The starting design is a 90-residue minibinder that lays its third helix against a largely helical face of YfcL, a protein from Pseudidiomarina.

Target sequence: MQELEQVFDQAVVDGDDDELFASGYLRGHFDLVVAQLELQDQRAAAAVLPAVQASLDANKHELAPADQQHIADLMAKLARV

Starting design: SMSPEERRERLLEIAREIIEKAERGELTPKDIRDYSSEFGRVAGNGIAAGLKFAKAALIFRAFKRGDRERARELIRQLRELIEEAIAESS

Co-folded model of the target and the binder:
Amino acid sequence: MQELEQVFDQAVVDGDDDELFASGYLRGHFDLVVAQLELQDQRAAAAVLPAVQASLDANKHELAPADQQHIADLMAKLARV
Amino acid sequence: SMSPEERRERLLEIAREIIEKAERGELTPKDIRDYSSEFGRVAGNGIAAGLKFAKAALIFRAFKRGDRERARELIRQLRELIEEAIAESS
Repeated sequence: MQELEQVFDQAVVDGDDDELFASGYLRGHFDLVVAQLELQDQRAAAAVLPAVQASLDANKHELAPADQQHIADLMAKLARV
Repeated sequence: SMSPEERRERLLEIAREIIEKAERGELTPKDIRDYSSEFGRVAGNGIAAGLKFAKAALIFRAFKRGDRERARELIRQLRELIEEAIAESS
């Protein structure tokens, strides 16, 4: 549980500008998705990351390819938790 | 405690502070985290905060790269998200 939050928190504390961007951007989508799932009374942890990926895919047009890669790298770290 | 009208006024105040800093190119990652947390706390839901956090991160990135046109467009988008969130929180 705290390992996911630790990934986000570590990027904010120690990250360079790319990591700070990726953590903030991804955290925004994460919080949105969690709130949406709670409104649907869906509490399964397994549903969270797939929903985050769908949210990112729907908005990837606003991201440069390098930024998409930074976010994908952070998503991979979250999935290993 | 807080009436719907008082909540709306406070959210507008927070939004104005975010937008003014963003327009001056002074928005930082710490500001984004702090403003988003405060906005979400006052609004009472994470939907209100989440998209602003993401959009504000893009604004931070645009200013770091010197892309003023991109930053201006992103600020317009952030204002729209804030307006939507305030309407939904009322």

All structures and binding effects here come from computation, not experiment.

Along binder helix 3, I47 and L51 rest on target L32, while F53, A54, A57 and L58 cover the target's stretch from F21 to G28. Binder K55 pairs with target E62, and binder R61 with target D18 and D67. Each variant is made from the template, meaning the best design so far, and compared with it.

## I47V + K55Y

What happens with a shorter side chain at 47 and a tyrosine at 55?

Prediction: Computed binding goes down. No reliable pose emerges. Trimming the contact with target L32 or removing the charge that meets target E62 could each be responsible.

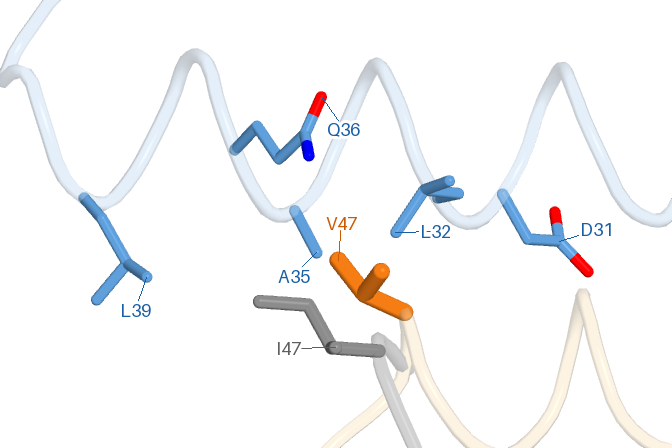
I47V overlaid on the template's pose near target L32 and A35, with the old side chain gray, the new one orange and target residues blue. These views use one predicted model apiece and draw its polar contacts as dashes; the description keeps to bonds found in a majority of the models.

## F53M

Can methionine stand in for the ring at 53?

Prediction: Computed binding is about level, so the template stays. Both side chains lie against target R27 and G28, suggesting that this patch does not require an aromatic partner.

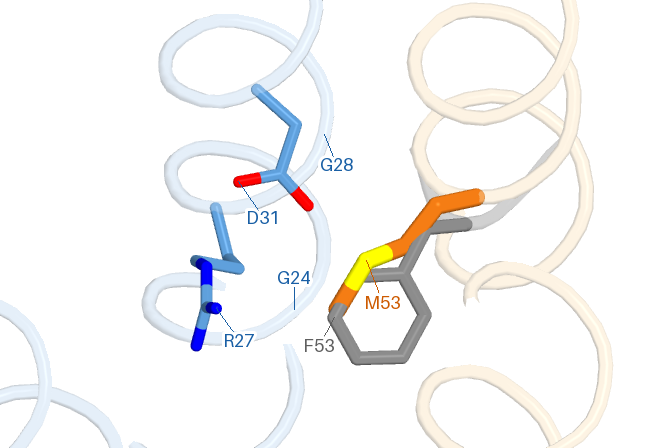
F53M beside target R27 and G28.

## R61W

How does tryptophan fare at 61?

Prediction: R61W is expected to reduce affinity. Arginine touches target F21 and forms salt bridges with D18 and D67. Tryptophan has no charge to offer those acids, and its placement is uncertain.

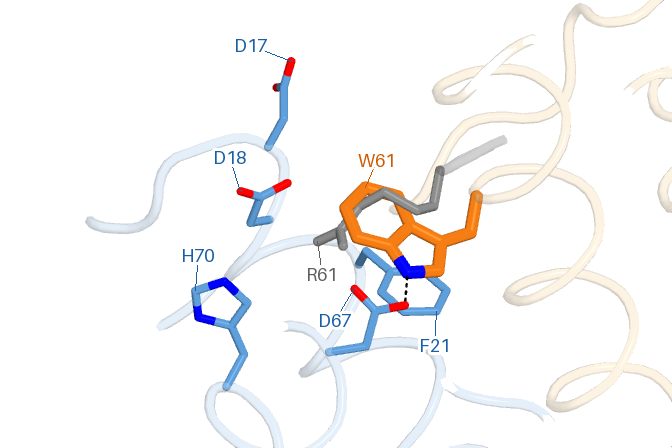
R61W near target D18, F21 and D67.

## L58K + R61L

What if the positive charge moves from 61 to 58?

Prediction: The variant underperforms in silico. Its pose is unresolved, but either edit could hurt: leucine cannot keep arginine's salt bridges, and lysine brings a charge where binder L58 met target F21 and Y25.

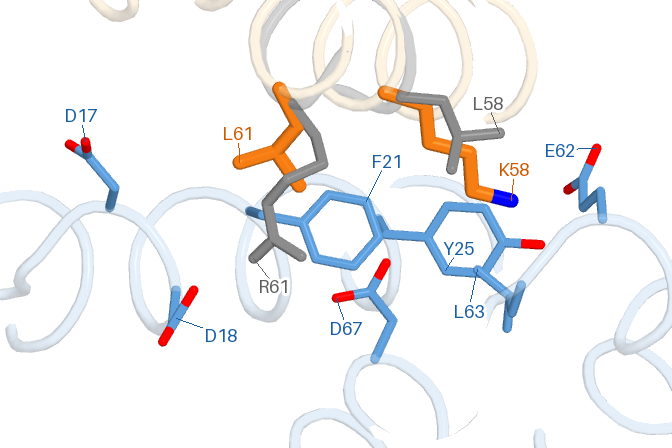
L58K + R61L overlaid on the template's pose near target F21, Y25 and D67.

## I47S + R61Q

Do neutral polar side chains suit these two positions?

Prediction: This pair is predicted to bind more weakly. Serine offers target L32 little surface, and glutamine cannot balance target D18 and D67. Without a dependable pose, both explanations remain inferences.

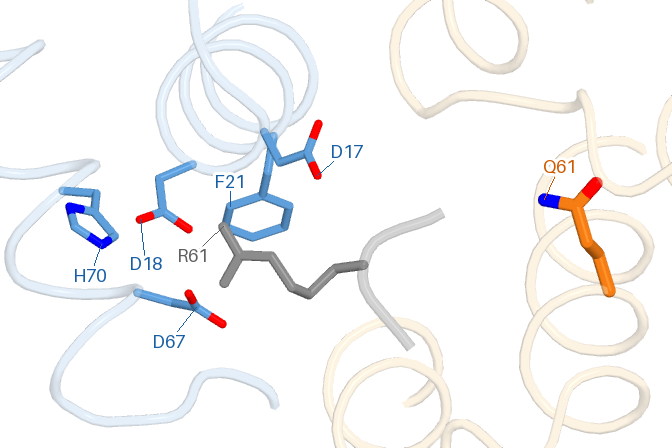
R61Q overlaid on the template's pose near target D18 and D67.

## I47Q

What does glutamine alone do at 47?

Prediction: Expected affinity hardly moves, and the edit is not kept. Glutamine retains the contact with target L32 and also reaches A35, so this position seems to tolerate a long polar side chain.

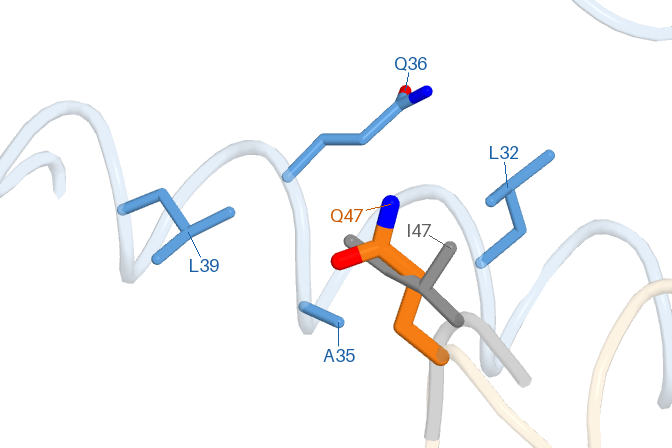
I47Q beside target L32 and A35.

## G50Q + R61F

How about adding a side chain at 50 and a ring at 61?

Prediction: The variant comes out behind, with no trustworthy pose. Binder G50 only grazes target G28 and D31, and glutamine might crowd them. Phenylalanine, meanwhile, cannot form the salt bridges of binder R61.

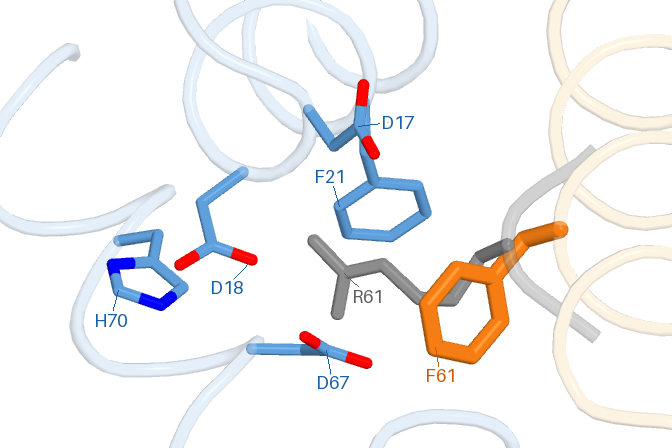
R61F overlaid on the template's pose near target D18, F21 and D67.

## A57R

What follows when alanine 57 becomes arginine?

Prediction: Computed binding drops. The alanine nestles against target F21, G24 and Y25. A long, charged side chain probably cannot fit there, though the model gives no firm placement.

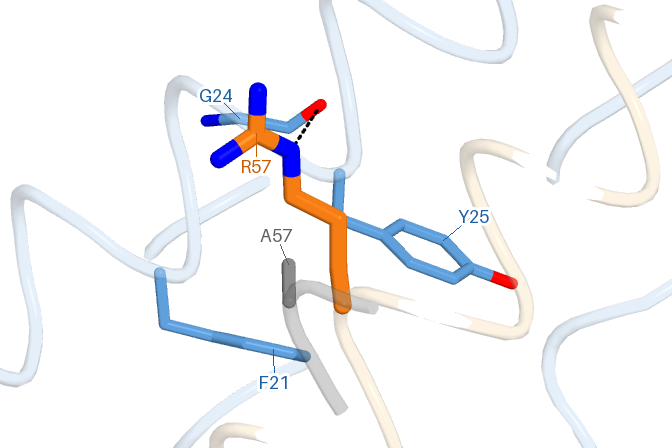
A57R near target F21, G24 and Y25.

## F53N + L58M

Can asparagine and methionine take over at 53 and 58?

Prediction: Together they are expected to reduce affinity, and the pose becomes uncertain. Small, polar asparagine may cover target R27 and G28 poorly, but methionine could also disturb the fit against target F21 and Y25.

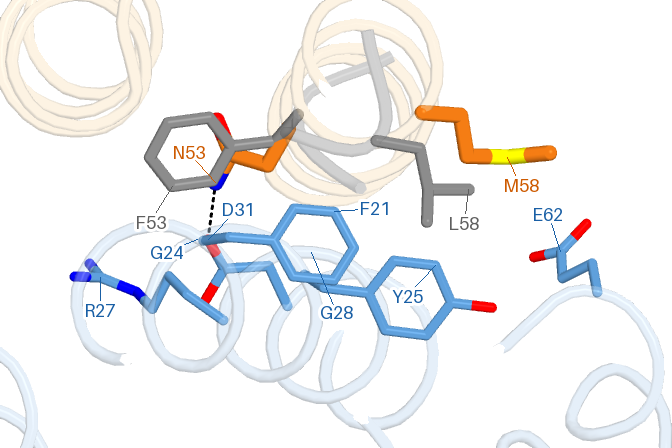
F53N + L58M near target F21, Y25, R27 and G28.

## I47V + A54V

What do valines at both 47 and 54 bring?

Prediction: The variant is predicted to bind more weakly. It shrinks the side chain on target L32 and enlarges the one on target Y25, with no clear pose to show which matters.

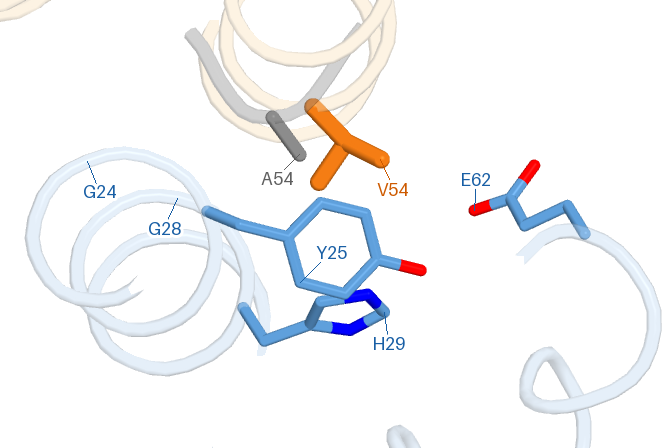
A54V near target Y25 and G28.

## L51I

Does the branching of residue 51 matter?

Prediction: L51I roughly ties in silico, leaving the template as it is. Either isomer meets target L32, and an added contact between binder I47 and target L39 brings no evident benefit.

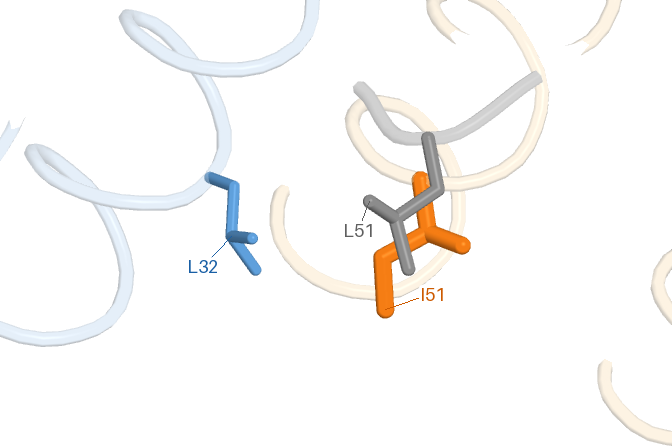
L51I beside target L32.

## R61N

Could asparagine serve at 61?

Prediction: R61N comes out behind the template. No convincing pose is found, plausibly because a short, neutral amide cannot bridge target D18 and D67 as arginine does.

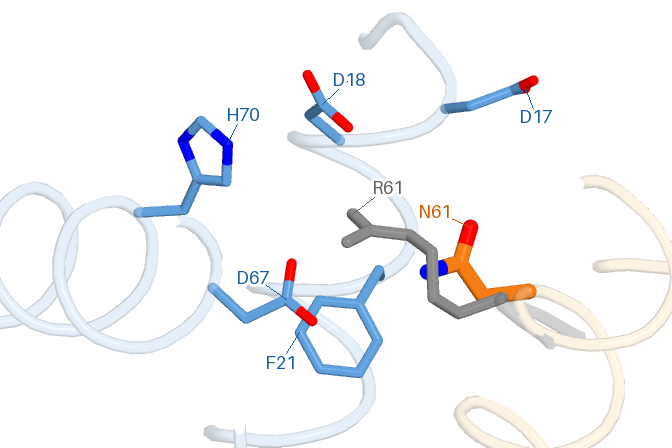
R61N overlaid on the template's pose near target D18 and D67.

## F60L

What if leucine replaces the ring at 60?

Prediction: Computed binding falls, and the pose is no longer well defined. Binder F60 only brushes target D17 in this template, so its contacts do not explain the loss.

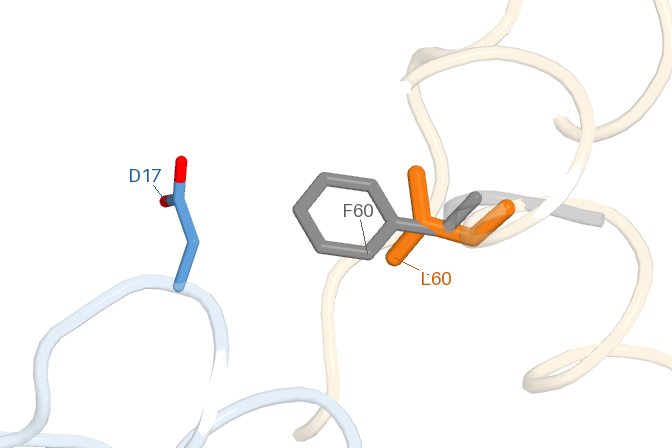
F60L near target D17.

## K52I + K64M

How does trading two lysines for hydrophobic residues play out?

Prediction: The variant is predicted to bind far more tightly, and becomes the template. Binder M64 settles against target D17, which lysine only skimmed, while residue 52 has no lasting target contact before or after. Binder I47 also gains target L39, and binder A54 gains target G28.

Methionine may supply better packing, and isoleucine may steady the binder itself, but neither edit is tested alone.

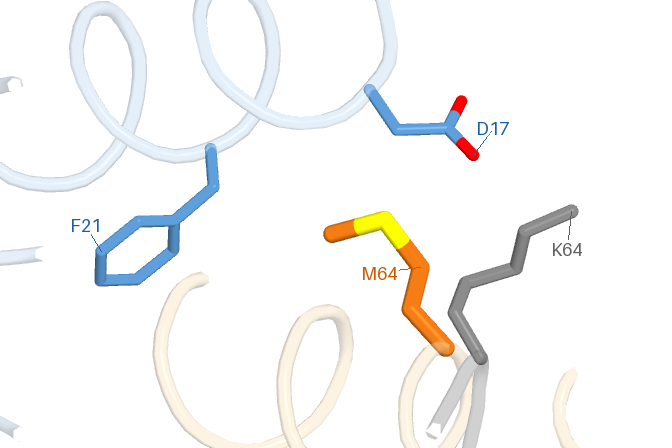
K64M beside target D17 and F21.

## F60M + R61K

With I52 and M64 in place, can methionine and lysine fill 60 and 61?

Prediction: Computed binding goes down sharply. In this template, binder F60 lies on target L20 and F21, whereas methionine scarcely reaches F21. Lysine keeps both salt bridges and the target F21 contact, but loses arginine's packing against target D18. Charge pairing alone appears insufficient, though the blame cannot be divided.

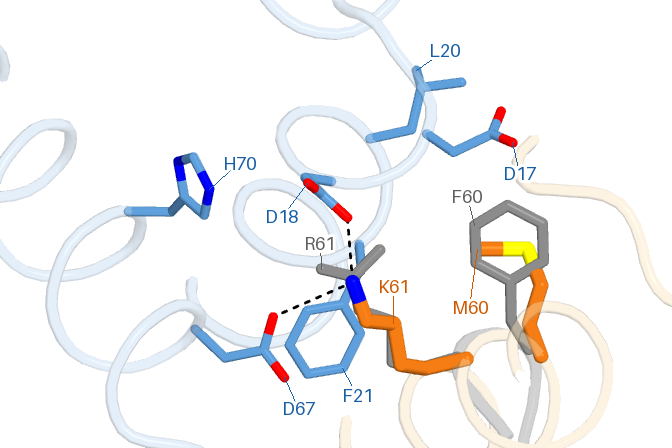
F60M + R61K near target D18, L20, F21 and D67.

## A57L

Does a larger hydrophobic residue suit 57?

Prediction: A57L underperforms badly in silico. Leucine still touches target F21, G24 and Y25, but binder A54 loses target G28 and binder F60 loses target L20. The extra bulk likely props the helices apart, consistent with A57R.

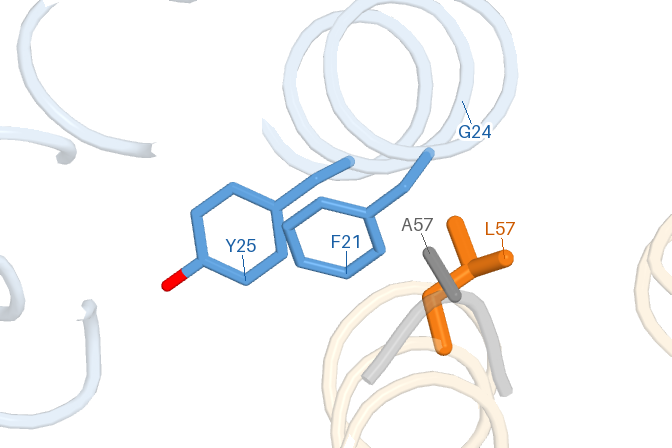
A57L against target F21, G24 and Y25.

## F60W

What does a larger ring do at 60?

Prediction: F60W is expected to enhance affinity and joins the template. Tryptophan keeps target L20 and F21 and extends onto D17. A broad, flat surface seems to suit this patch, which fits the setbacks for variants carrying leucine or methionine here.

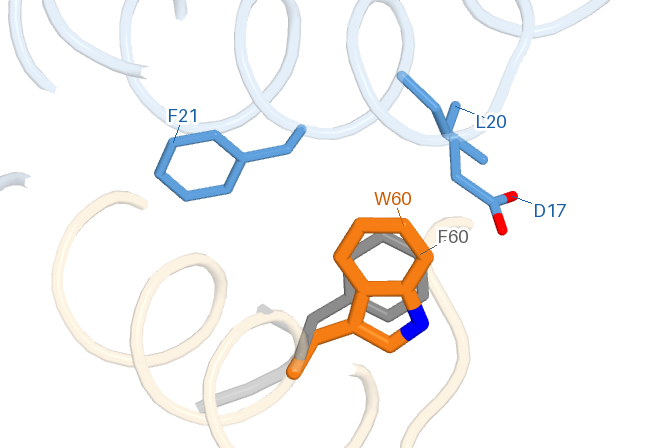
F60W against target D17, L20 and F21.

## R61Y

Next to binder W60, how does tyrosine do at 61?

Prediction: The variant comes out far behind and lacks a credible pose. Tyrosine's hydroxyl can form hydrogen bonds, but presumably cannot replace a positive charge between target D18 and D67.

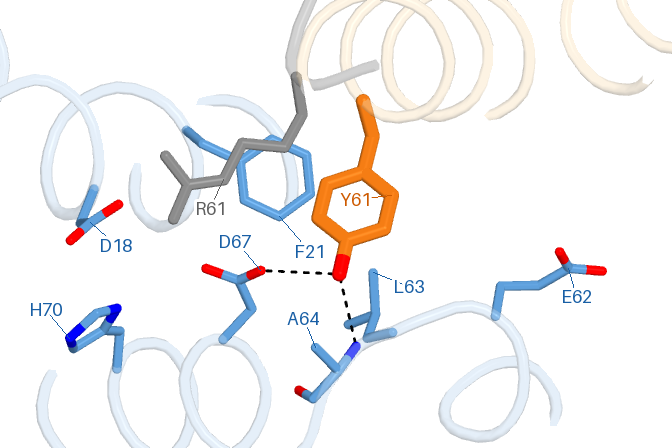
R61Y near target D18, F21 and D67.

## A54V

What does valine at 54 do on its own?

Prediction: A54V is predicted to bind more weakly, so alanine stays. Valine adds target G28 and H29 to the existing Y25 contact, but binder K55 loses its salt bridge with target E62. The added bulk may shift its neighbor out of position.

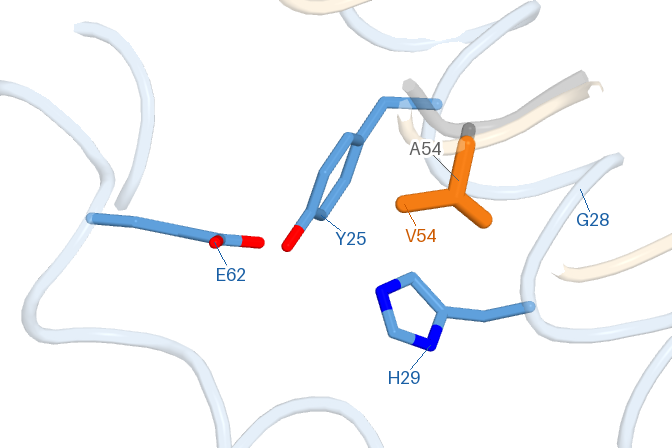
A54V beside target Y25, G28, H29 and E62.

## The resulting design

The best design carries K52I + F60W + K64M and is predicted to bind far more tightly than the start, with a confidently modelled interface.

Final sequence: SMSPEERRERLLEIAREIIEKAERGELTPKDIRDYSSEFGRVAGNGIAAGLIFAKAALIWRAFMRGDRERARELIRQLRELIEEAIAESS

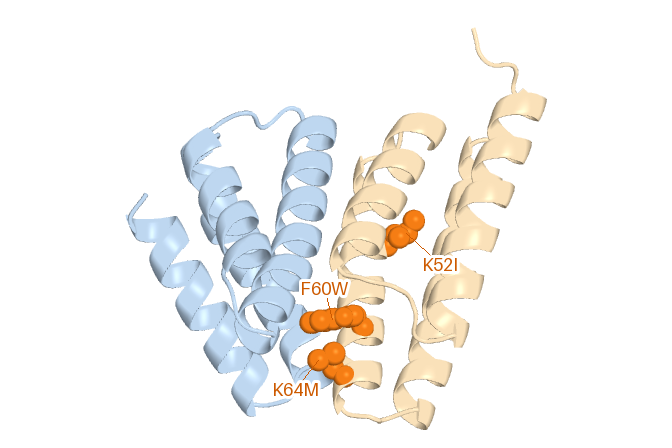
The final complex, with the target pale blue, the binder pale orange and the side chains of K52I + F60W + K64M as orange spheres.

## What this target wants

The predictions favor a helix that sits close against the target's F21 to G28 stretch, with small alanines at binder positions 54 and 57 flanked by L58 and by phenylalanine or methionine at 53. They favor a broad aromatic at 60, with tryptophan the best tried, over target D17, L20 and F21. Isoleucine at 52 and methionine at 64 are favored as a pair.

Around that core, the target's acids call for positive partners. The clearest case is binder R61 with target D18 and D67, since every variant replacing it falls behind in silico. The final model also pairs binder R33, K55 and R65 with target D9, E62 and D67, respectively. Binder positions 47 and 51, over target L32, look more forgiving, accepting glutamine and isoleucine in turn.

The changes to avoid, by these predictions, are enlarging 54 or 57, giving up the ring at 60 and replacing the arginine at 61.